The target is a META domain-containing protein from Corynebacterium.

Target sequence: MSLRSSLAVASAVLLAGATTAHAASLTDTEWALADAPDAFFVLHENGTLSGNDGCNVFGGSAALDGDVLTVGGLSSTLRYCDMEVSLTSILNGTTAVTVTGDTLTLTDAQGAEWAFTTKK

Starting minibinder sequence: GPLRTIRLRVRYRGREYDALVEIEDGRPRVTVRDEDGEVVAETDANGRPEPFDDLDALNVAPIPFPDNVEEMAERNRDFLRRIGIDAEIVEVR

A model of the two together, with the target as the first chain:
């Protein structure tokens, strides 16, 4: 008698495949400005963008084509705060975006580069 | 440039407000009036808003000034709705 033959069922254990590590998703991630983490945006899959510039809530349309992000039609609240960086000015227009790990690098419409990290 | 205006009727916390957005030379100014006609939120003369309070959430404008003000009015209405404010466009000029 050998119940050990019945234990061959253990050989059906499939590896839960380790997936290839990849960068954070560009969409549906809160991207915070590295030097001003209260300033952040989210790119939504439905063709919109929303965020907070550290003072004001804003939103508008966004289209992504490869690495090219086109933001337009922004609206924002108009509270006054002593802010030195304008996130809406950085995002507005046509920009180039690249995600590596948890970092988004954005080249704005004037050619300046900005680093964003996932907001935690 | 020419003065362009967007007027919205908004409902916020059970009250109705008139939000007037005036755009001149790419600079928005917002005046929000309650049902009695009293100004309850506004942007100052240089586009600098008043200090924030609860009603200042109605102090919104499109950025930057658009060539197609009708499209911008729809975007401003949709922004308010996205943040939970019931808004209707009543006039665009």
């Amino acid at each position: 008698m050998s119940l050990r033959s019945s234990l061959a069922v253990a050989s059906a254990v499939l590896l839960a495949g380790a997936t290839t590590a990849h960068a954070a998703s560009l969409t549906d991630t809160e991207w915070a400005l590295a030097d001003a983490p209260d300033a952040f945006f989210v790119l939504h899959e439905n063709g919109t963008l929303s965020g907070n510039d550290g003072c004001n809530v804003f939103g508008g349309s966004a289209a992504l084509d490869g690495d090219v992000l086109t933001v337009g039609g922004l609206s924002s609240t108009l509270r006054y705060c002593d802010m030195e960086v304008s996130l809406t000015s950085i995002l507005n227009g046509t920009t180039a975006v690249t995600v590596t790990g948890d970092t988004l690098t954005l080249t704005d419409a004037q050619g300046a580069e900005w680093a964003f990290t996932t907001k935690k | 440039g020419p003065l362009r205006t967007i007027r919205l009727r908004v409902r916020y916390r059970g009250r109705e407000y008139d939000a007037l957005v005036e755009i001149e030379d790419g600079r928005p100014r917002v005046t929000v009036r309650d049902e009695d006609g009293e100004v309850v939120a506004e942007t100052d003369a240089n586009g600098r808003p008043e200090p924030f309070d609860d009603l200042d959430a109605l102090n919104v404008a499109p950025i930057p000034f658009p060539d197609n003000v009708e499209e911008m009015a729809e975007r401003n209405r949709d922004f308010l709705r996205r943040i939970g404010i019931d808004a209707e466009i009543v006039e665009v000029r």

All structures and effects described here are predictions from a structural model and have not been verified by measurement.

## Round 1: P28D/P49Q

The starting design serves as the first template. Its Pro28 grazes target Leu78, and its Pro49 grazes target Arg79 and Tyr80. Set against the template, the P28D/P49Q variant is predicted to bind far more weakly. No reliable bound arrangement emerges. The prolines may help hold the binder's shape, although their effects cannot be separated.

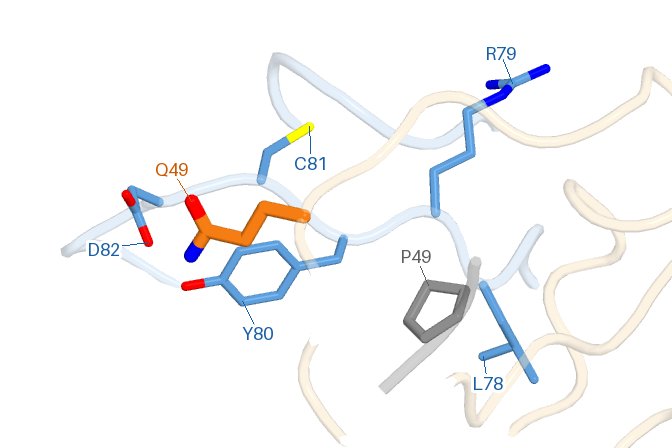
P49Q, overlaid on the template's pose near target Leu78 to Asp82, with the old side chain gray, the new one orange and target residues blue. The close-ups each come from a single predicted structure, whose polar contacts are dashed; the discussion ignores those that don't recur across predictions.

## Round 2: D56V

Asp56, in a binder loop, rests against target Arg79. What is modeled here is D56V, and it appears to impair binding. The contacts of Val56 are uncertain, but the swap removes a negative charge beside a positive side chain, a plausible cause of the loss.

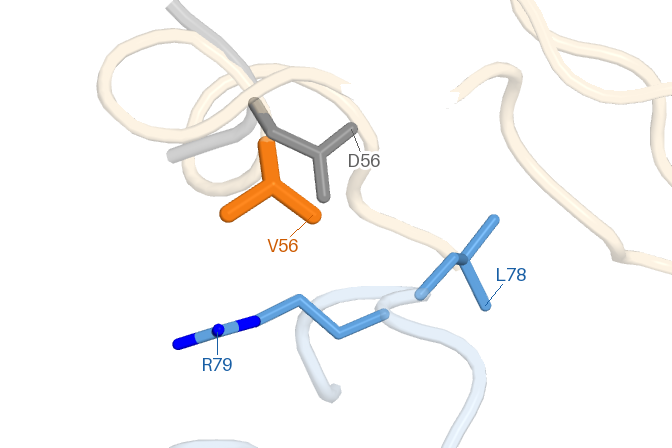
D56V beside target Leu78 and Arg79.

## Round 3: D56G

D56G removes the same Arg79-facing side chain altogether. In simulations of the complex, this variant is predicted to bind less favorably than the template. Its placement is again unresolved. Since both valine and glycine fall short, the loss of aspartate probably matters more than the properties of either replacement.

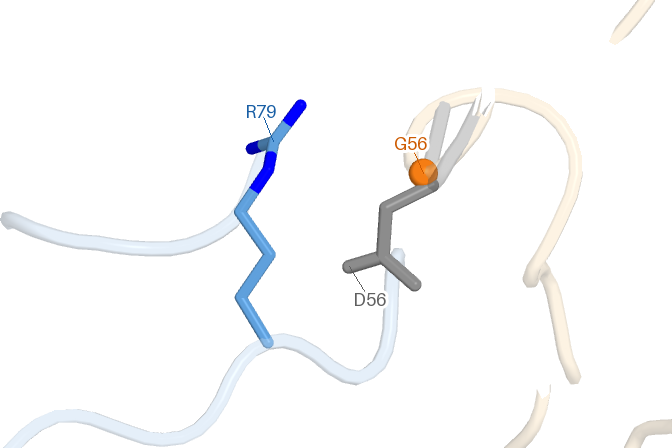
D56G, overlaid on the template's pose, with target Arg79.

## Round 4: F79Y

Phe79, on the binder's helix, lies against target Val57, Phe58, Gly59 and Ser75. As for F79Y, which adds a hydroxyl to the ring, it greatly helps predicted binding, and the variant becomes the template. Tyr79 retains contact with Gly59 and Ser75, while binder Ile63 gains contact with Ser75. A more polar ring may suit this glycine and serine surface better than phenylalanine does, but the contacts do not explain the size of the gain.

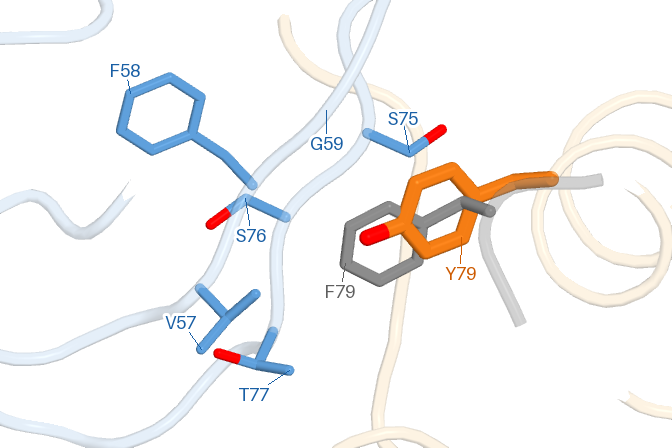
F79Y against target Val57 to Gly59 and Ser75 to Thr77.

## Round 5: I63L

Ile63, in the binder's fifth strand, forms a backbone hydrogen bond with target Leu74 and nestles among Leu74, Ser75, Ser76 and Thr88. Compared with the template, the I63L variant is expected to bind more weakly. Leu63 keeps the hydrogen bond but loses its packing against Leu74 and Ser75, and binder Phe65 parts from target Leu78. Isoleucine, which branches close to the backbone, probably fits this strand position better.

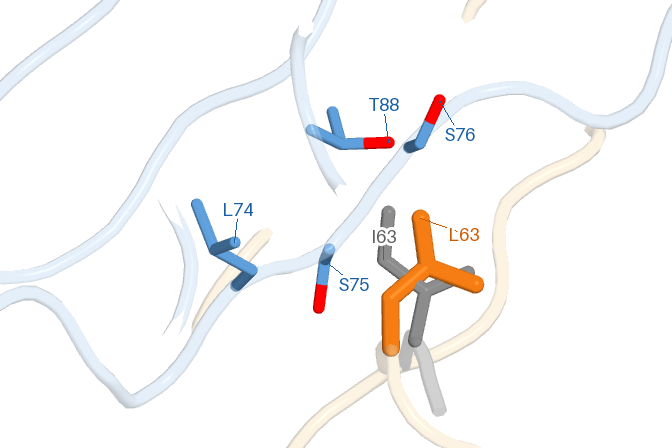
I63L among target Leu74, Ser75, Ser76 and Thr88.

## Round 6: A45D

Ala45, in a binder loop, only brushes target Tyr80. When A45D is modeled, it appears to impair binding severely. Asp45 has the same marginal contact, so the interface offers no clear explanation.

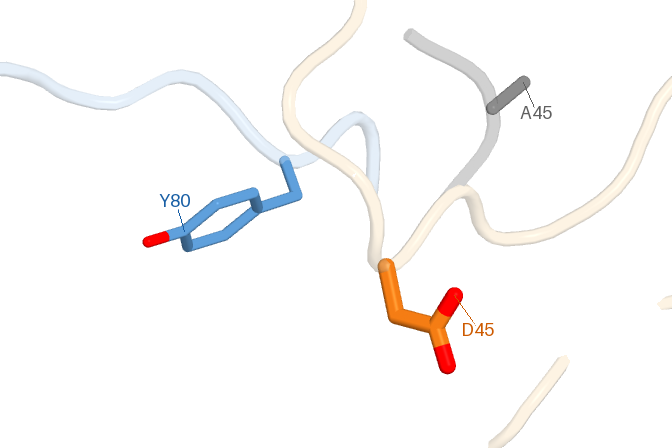
A45D near target Tyr80, with the template overlaid on the new pose.

## Round 7: N46H/A61Q

Binder Asn46 sits in a loop just within reach of target Tyr80, while Ala61, in the fifth strand, pairs its backbone with target Ser76 and touches Leu78. In simulations, the N46H/A61Q variant is predicted to bind far less favorably than the template. It has no dependable docked position. Glutamine may be too large for the close pairing of strands, though His46 could also be responsible.

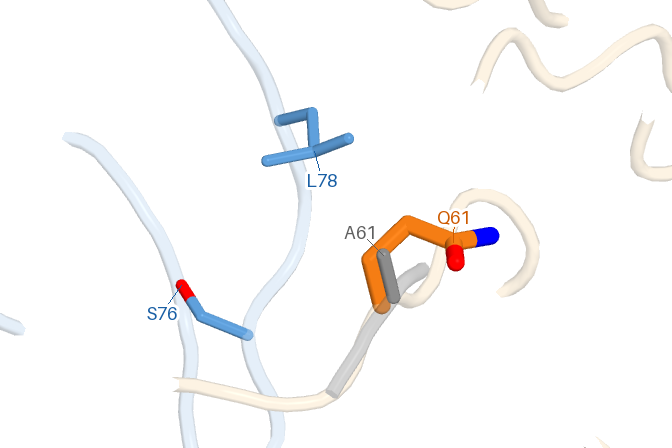
A61Q beside target Ser76 and Leu78.

## Round 8: V30L/D56E

Val30, in the binder's third strand, hardly meets target Leu78, whereas Asp56 forms a salt bridge with target Arg79 in the current template. Taken together, the V30L/D56E swaps hurt predicted binding considerably. The new contacts cannot be assigned with confidence. Glutamate preserves the charge, so its extra length may misplace that charge, or Leu30 may crowd the binder's fold.

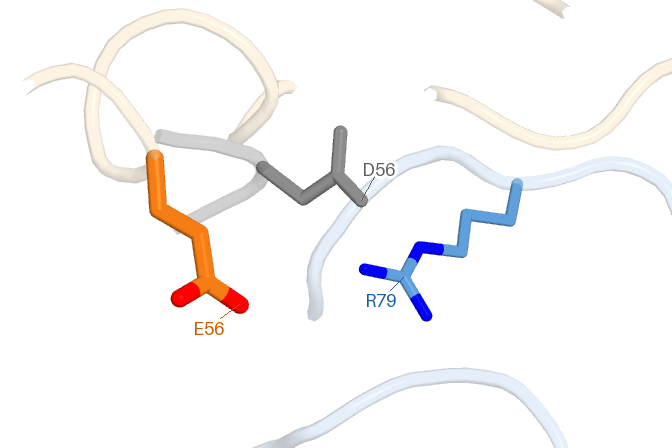
D56E facing target Arg79.

## Round 9: N59M

Asn59, in the loop before the binder's fifth strand, leans on target Leu78 and shares a backbone hydrogen bond with it. Relative to the template, the N59M variant is computed to bind much more weakly. The complex is poorly defined. Methionine can form the same backbone bond, so the cause is unclear and may depend on the surrounding sequence.

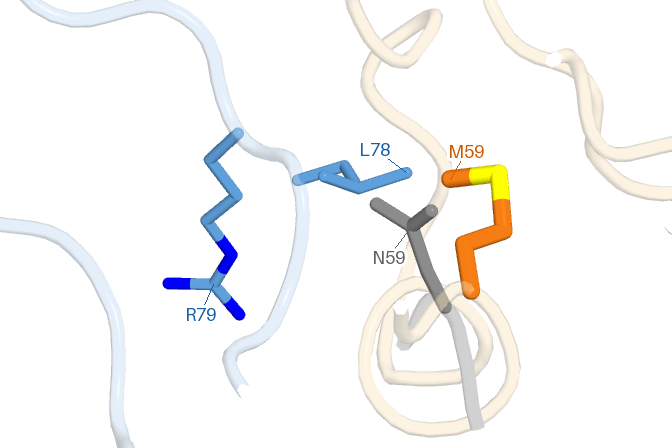
N59M next to target Leu78 and Arg79.

## Round 10: V60L/I63Q

In the binder's fifth strand, Val60 touches target Ser76 and Thr77, while Ile63 bonds to the backbone of target Leu74 and contacts Leu74 to Ser76 and Thr88. The case modeled is V60L/I63Q, and it appears to weaken binding sharply. No trustworthy complex results. Losing two beta-branched residues, one to a polar replacement, may undermine both the strand and its packing.

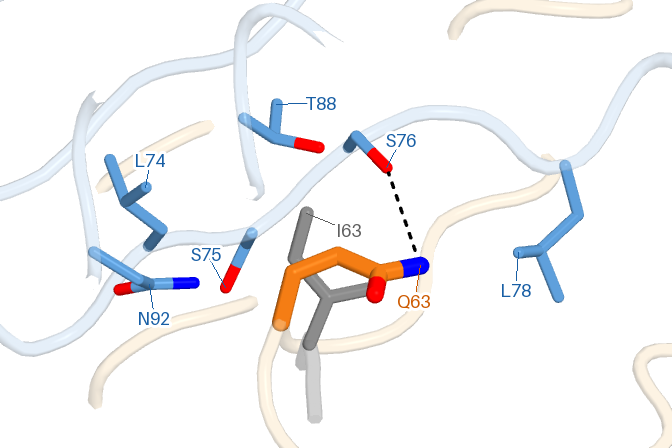
I63Q with target Leu74 to Ser76, Leu78, Thr88 and Asn92.

## Round 11: A45E

A45E places a longer acid where binder Ala45 skims target Tyr80. In the modeled complex, this variant is predicted to bind less favorably than the template. Glu45 still scarcely reaches Tyr80. The losses with both acids suggest that negative charge is unwelcome here, although the contacts do not show why.

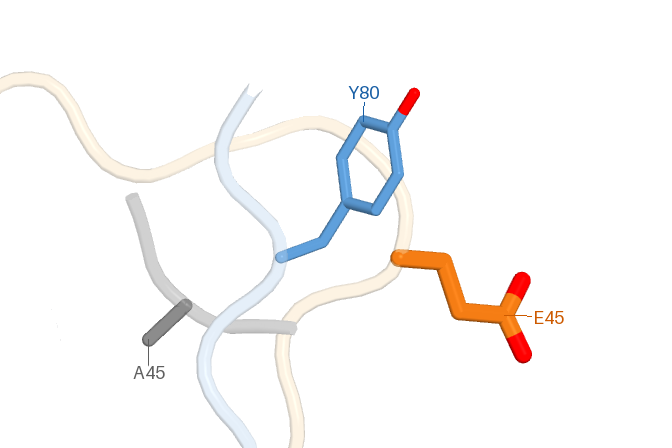
A45E near target Tyr80, with the template overlaid on the new pose.

## Round 12: P64L

Pro64, in the binder's fifth strand, makes only glancing contact with target Asn92. The P64L swap helps predicted binding and is carried forward. Leu64 settles against target Leu74, Thr88 and Asn92, probably because it offers more nonpolar surface; it also restores the backbone NH that proline lacks.

Elsewhere, binder Asn76 gains a hydrogen bond to target Ser75, and binder Pro28 and Tyr79 meet target Leu78 and Phe58, respectively. Binder Phe52, Ile63 and Phe65 lose their respective contacts with target Val57, Ser75 and Leu78.

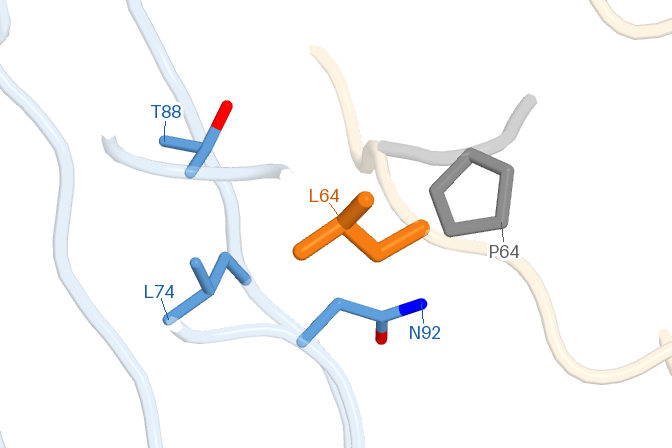
P64L among target Leu74, Thr88 and Asn92.

## Round 13: N59R/N76D

Binder Asn59 holds target Leu78 through packing and a backbone bond, and Asn76, on the helix, hydrogen-bonds to target Ser75. Against the template, the N59R/N76D variant is predicted to be a much weaker binder. Its docking is uncertain. Arg59 could be repelled by target Arg79, and the Asp76 side chain cannot donate a hydrogen bond, so either swap might contribute.

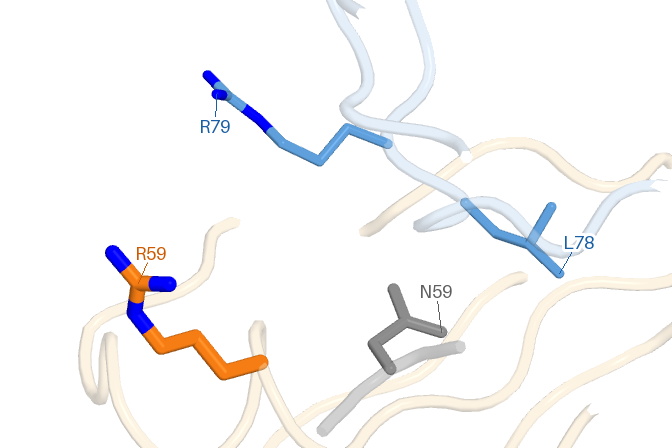
N59R, overlaid on the template's pose, with target Leu78 and Arg79.

## Round 14: P28W/A57F

Pro28, in the binder's third strand, now contacts target Leu78, and loop residue Ala57 lightly touches target Thr77. Modeling P28W/A57F suggests that it impairs binding heavily. The variant finds no convincing position on the target, perhaps because one or both large rings lack room.

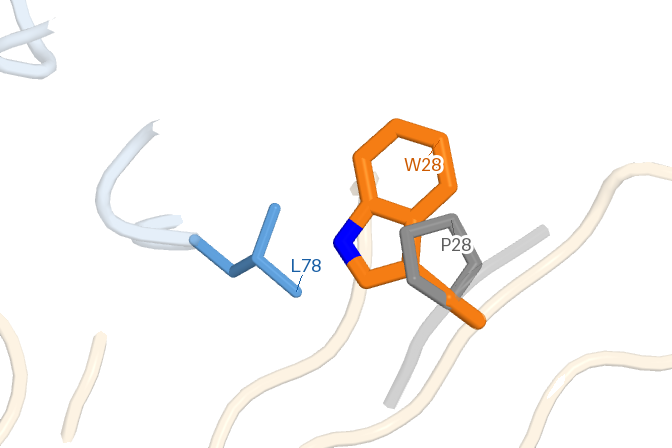
P28W, overlaid on the template's pose, with target Leu78.

## Round 15: F52I

Phe52, in a binder loop, lies against target Arg79. In simulations, the F52I variant is computed to bind much less favorably than the template. The contacts of Ile52 remain undetermined. An aromatic face can attract the charged end of arginine in a way that isoleucine cannot, which may explain the loss.

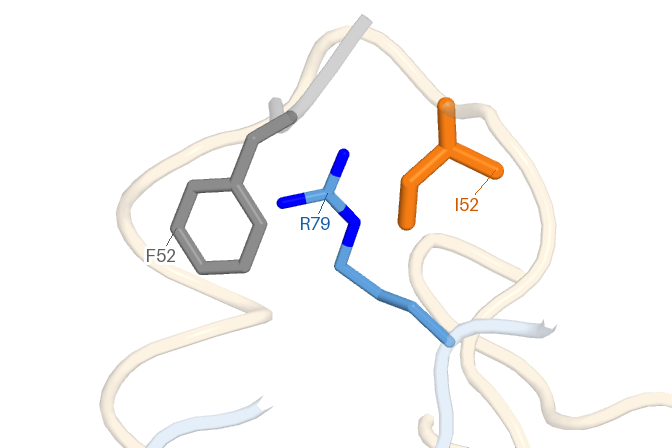
F52I, overlaid on the template's pose, with target Arg79.

## Round 16: N59M/Y79L

Binder Asn59 touches target Leu78 and bonds to its backbone, while binder Tyr79 covers target Phe58, Gly59 and Ser75. In combination, N59M/Y79L helps predicted binding, and both swaps enter the template. Met59 keeps only the backbone bond. Leu79 contacts target Val57, Phe58, Ser75 and Ser76, and binder Leu64 reaches target Gly73. Binder Pro28 and Arg82 part from target Leu78 and Thr48, respectively.

Leucine may fit well between the two target strands. Because N59M alone is strongly unfavorable in round 9, Y79L is a tempting explanation, but it is not tested alone and the template has since acquired Leu64. The gain therefore belongs to the pair.

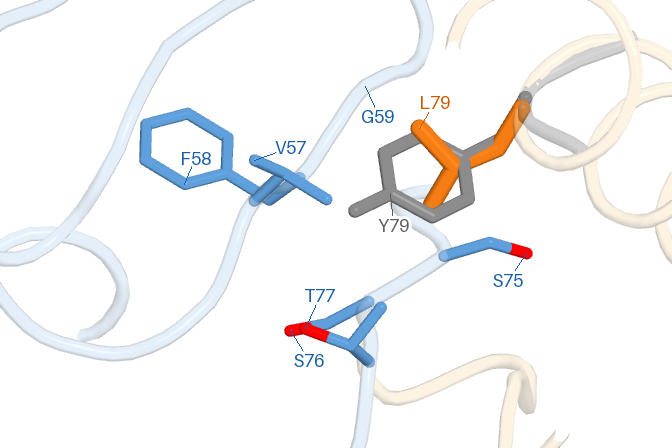
Y79L against target Val57 to Gly59 and Ser75 to Thr77, with the earlier template overlaid on the new pose.

## Round 17: N76Q

Binder Asn76 hydrogen-bonds to target Ser75, and N76Q lengthens its side chain by one carbon. Compared with the template, the variant is expected to bind far more weakly. Gln76 loses the bond and only grazes Ser75, suggesting that the amide must sit at a precise distance from the helix.

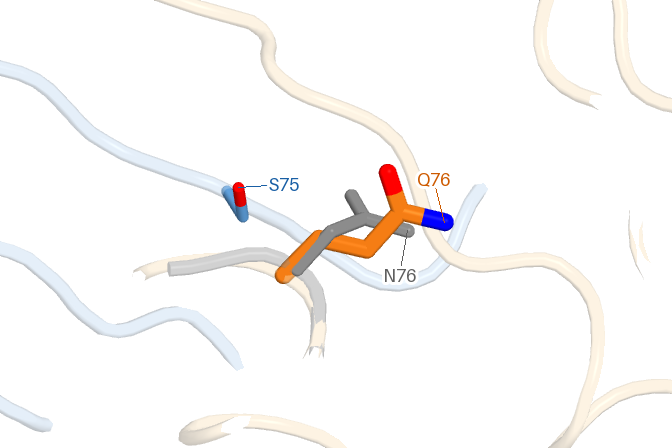
N76Q beside target Ser75.

## Round 18: L79I

Binder Leu79 spans target Val57, Phe58, Ser75 and Ser76. What is modeled in this case is L79I, and it appears to impair binding. Ile79 trades Ser76 for Gly59. Binder Met59 gains contact with target Leu78, and binder Arg75 with target Gly59 and Ser75, but Arg75 loses its hydrogen bond to target Ser61. Branching nearer the backbone may seat the helix less well, despite the added contacts.

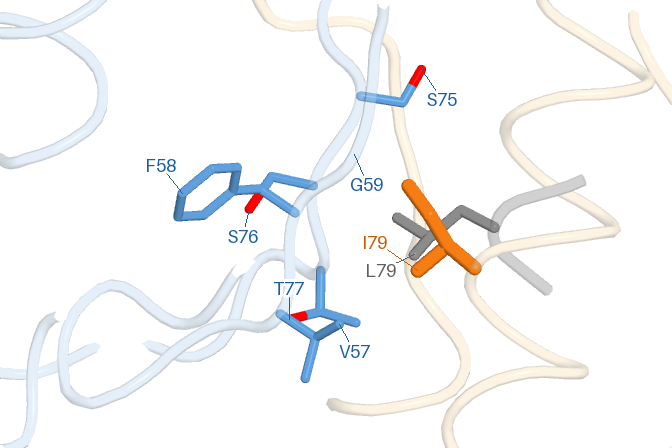
L79I against target Val57 to Gly59 and Ser75 to Thr77.

## Round 19: L79M

L79M puts an unbranched side chain where binder Leu79 meets that same target patch. In simulations, the variant is predicted to bind far less favorably than the template. The binder shifts, and Met79 makes no consistent contact with the target. Binder Leu64 and Arg75 both leave target Gly73, and the bond from Arg75 to target Ser61 disappears. Flexible methionine probably anchors the helix less firmly than leucine.

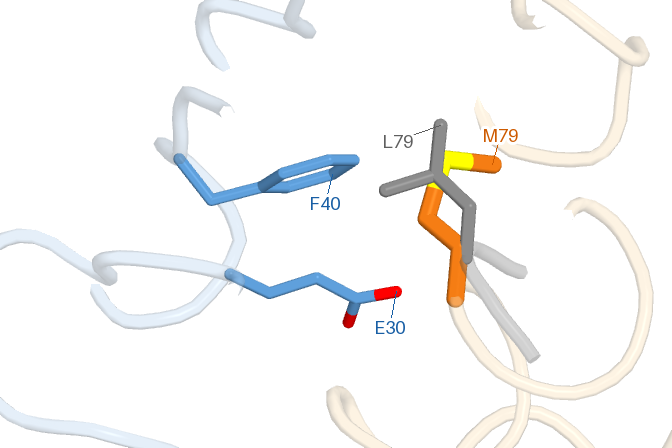
L79M with target Glu30 and Phe40, the template being overlaid on the new pose.

## The resulting design and the target's preferences

The best design is that of round 16. It carries N59M/P64L/F79L relative to the start and is predicted to bind far better, with a confidently modeled interface.

Final sequence: GPLRTIRLRVRYRGREYDALVEIEDGRPRVTVRDEDGEVVAETDANGRPEPFDDLDALMVAPILFPDNVEEMAERNRDLLRRIGIDAEIVEVR

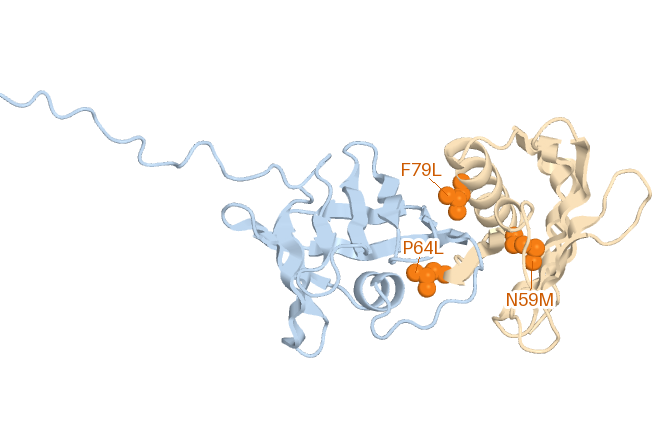
The final complex, with the target pale blue, the binder pale orange and side chains that differ from the start as orange spheres.

The predictions favor a binder that pairs its backbone with the target's Leu74 to Leu78 segment. Binder residue 59 bonds to Leu78, residue 61 to Ser76, and residues 63 and 64 to Leu74. Along this strand, isoleucine is preferred to leucine at 63, and leucine to proline at 64. Branched Val60 and small Ala61 seem worth keeping, though both are changed only in double swaps. Methionine at 59 is favored only in the design that also carries Leu64 and Leu79.

On the binder's helix, the predictions favor leucine at 79 against target Val57, Phe58, Ser75 and Ser76, ahead of isoleucine or methionine; in the starting background, tyrosine is much preferred to phenylalanine. The short amide of binder Asn76 suits target Ser75, and binder Arg75 adds a bond to target Ser61. Around target Arg79, the favored partners are the aromatic ring of Phe52 and the short acid of Asp56.

The modeled results argue against acids at binder position 45 and, less conclusively, against replacing Pro28 or Pro49 or adding bulk at 30, 57 and 61. Even conservative swaps such as I63L, N76Q and L79I lower predicted binding, so side-chain length and branching appear to matter here alongside chemical class.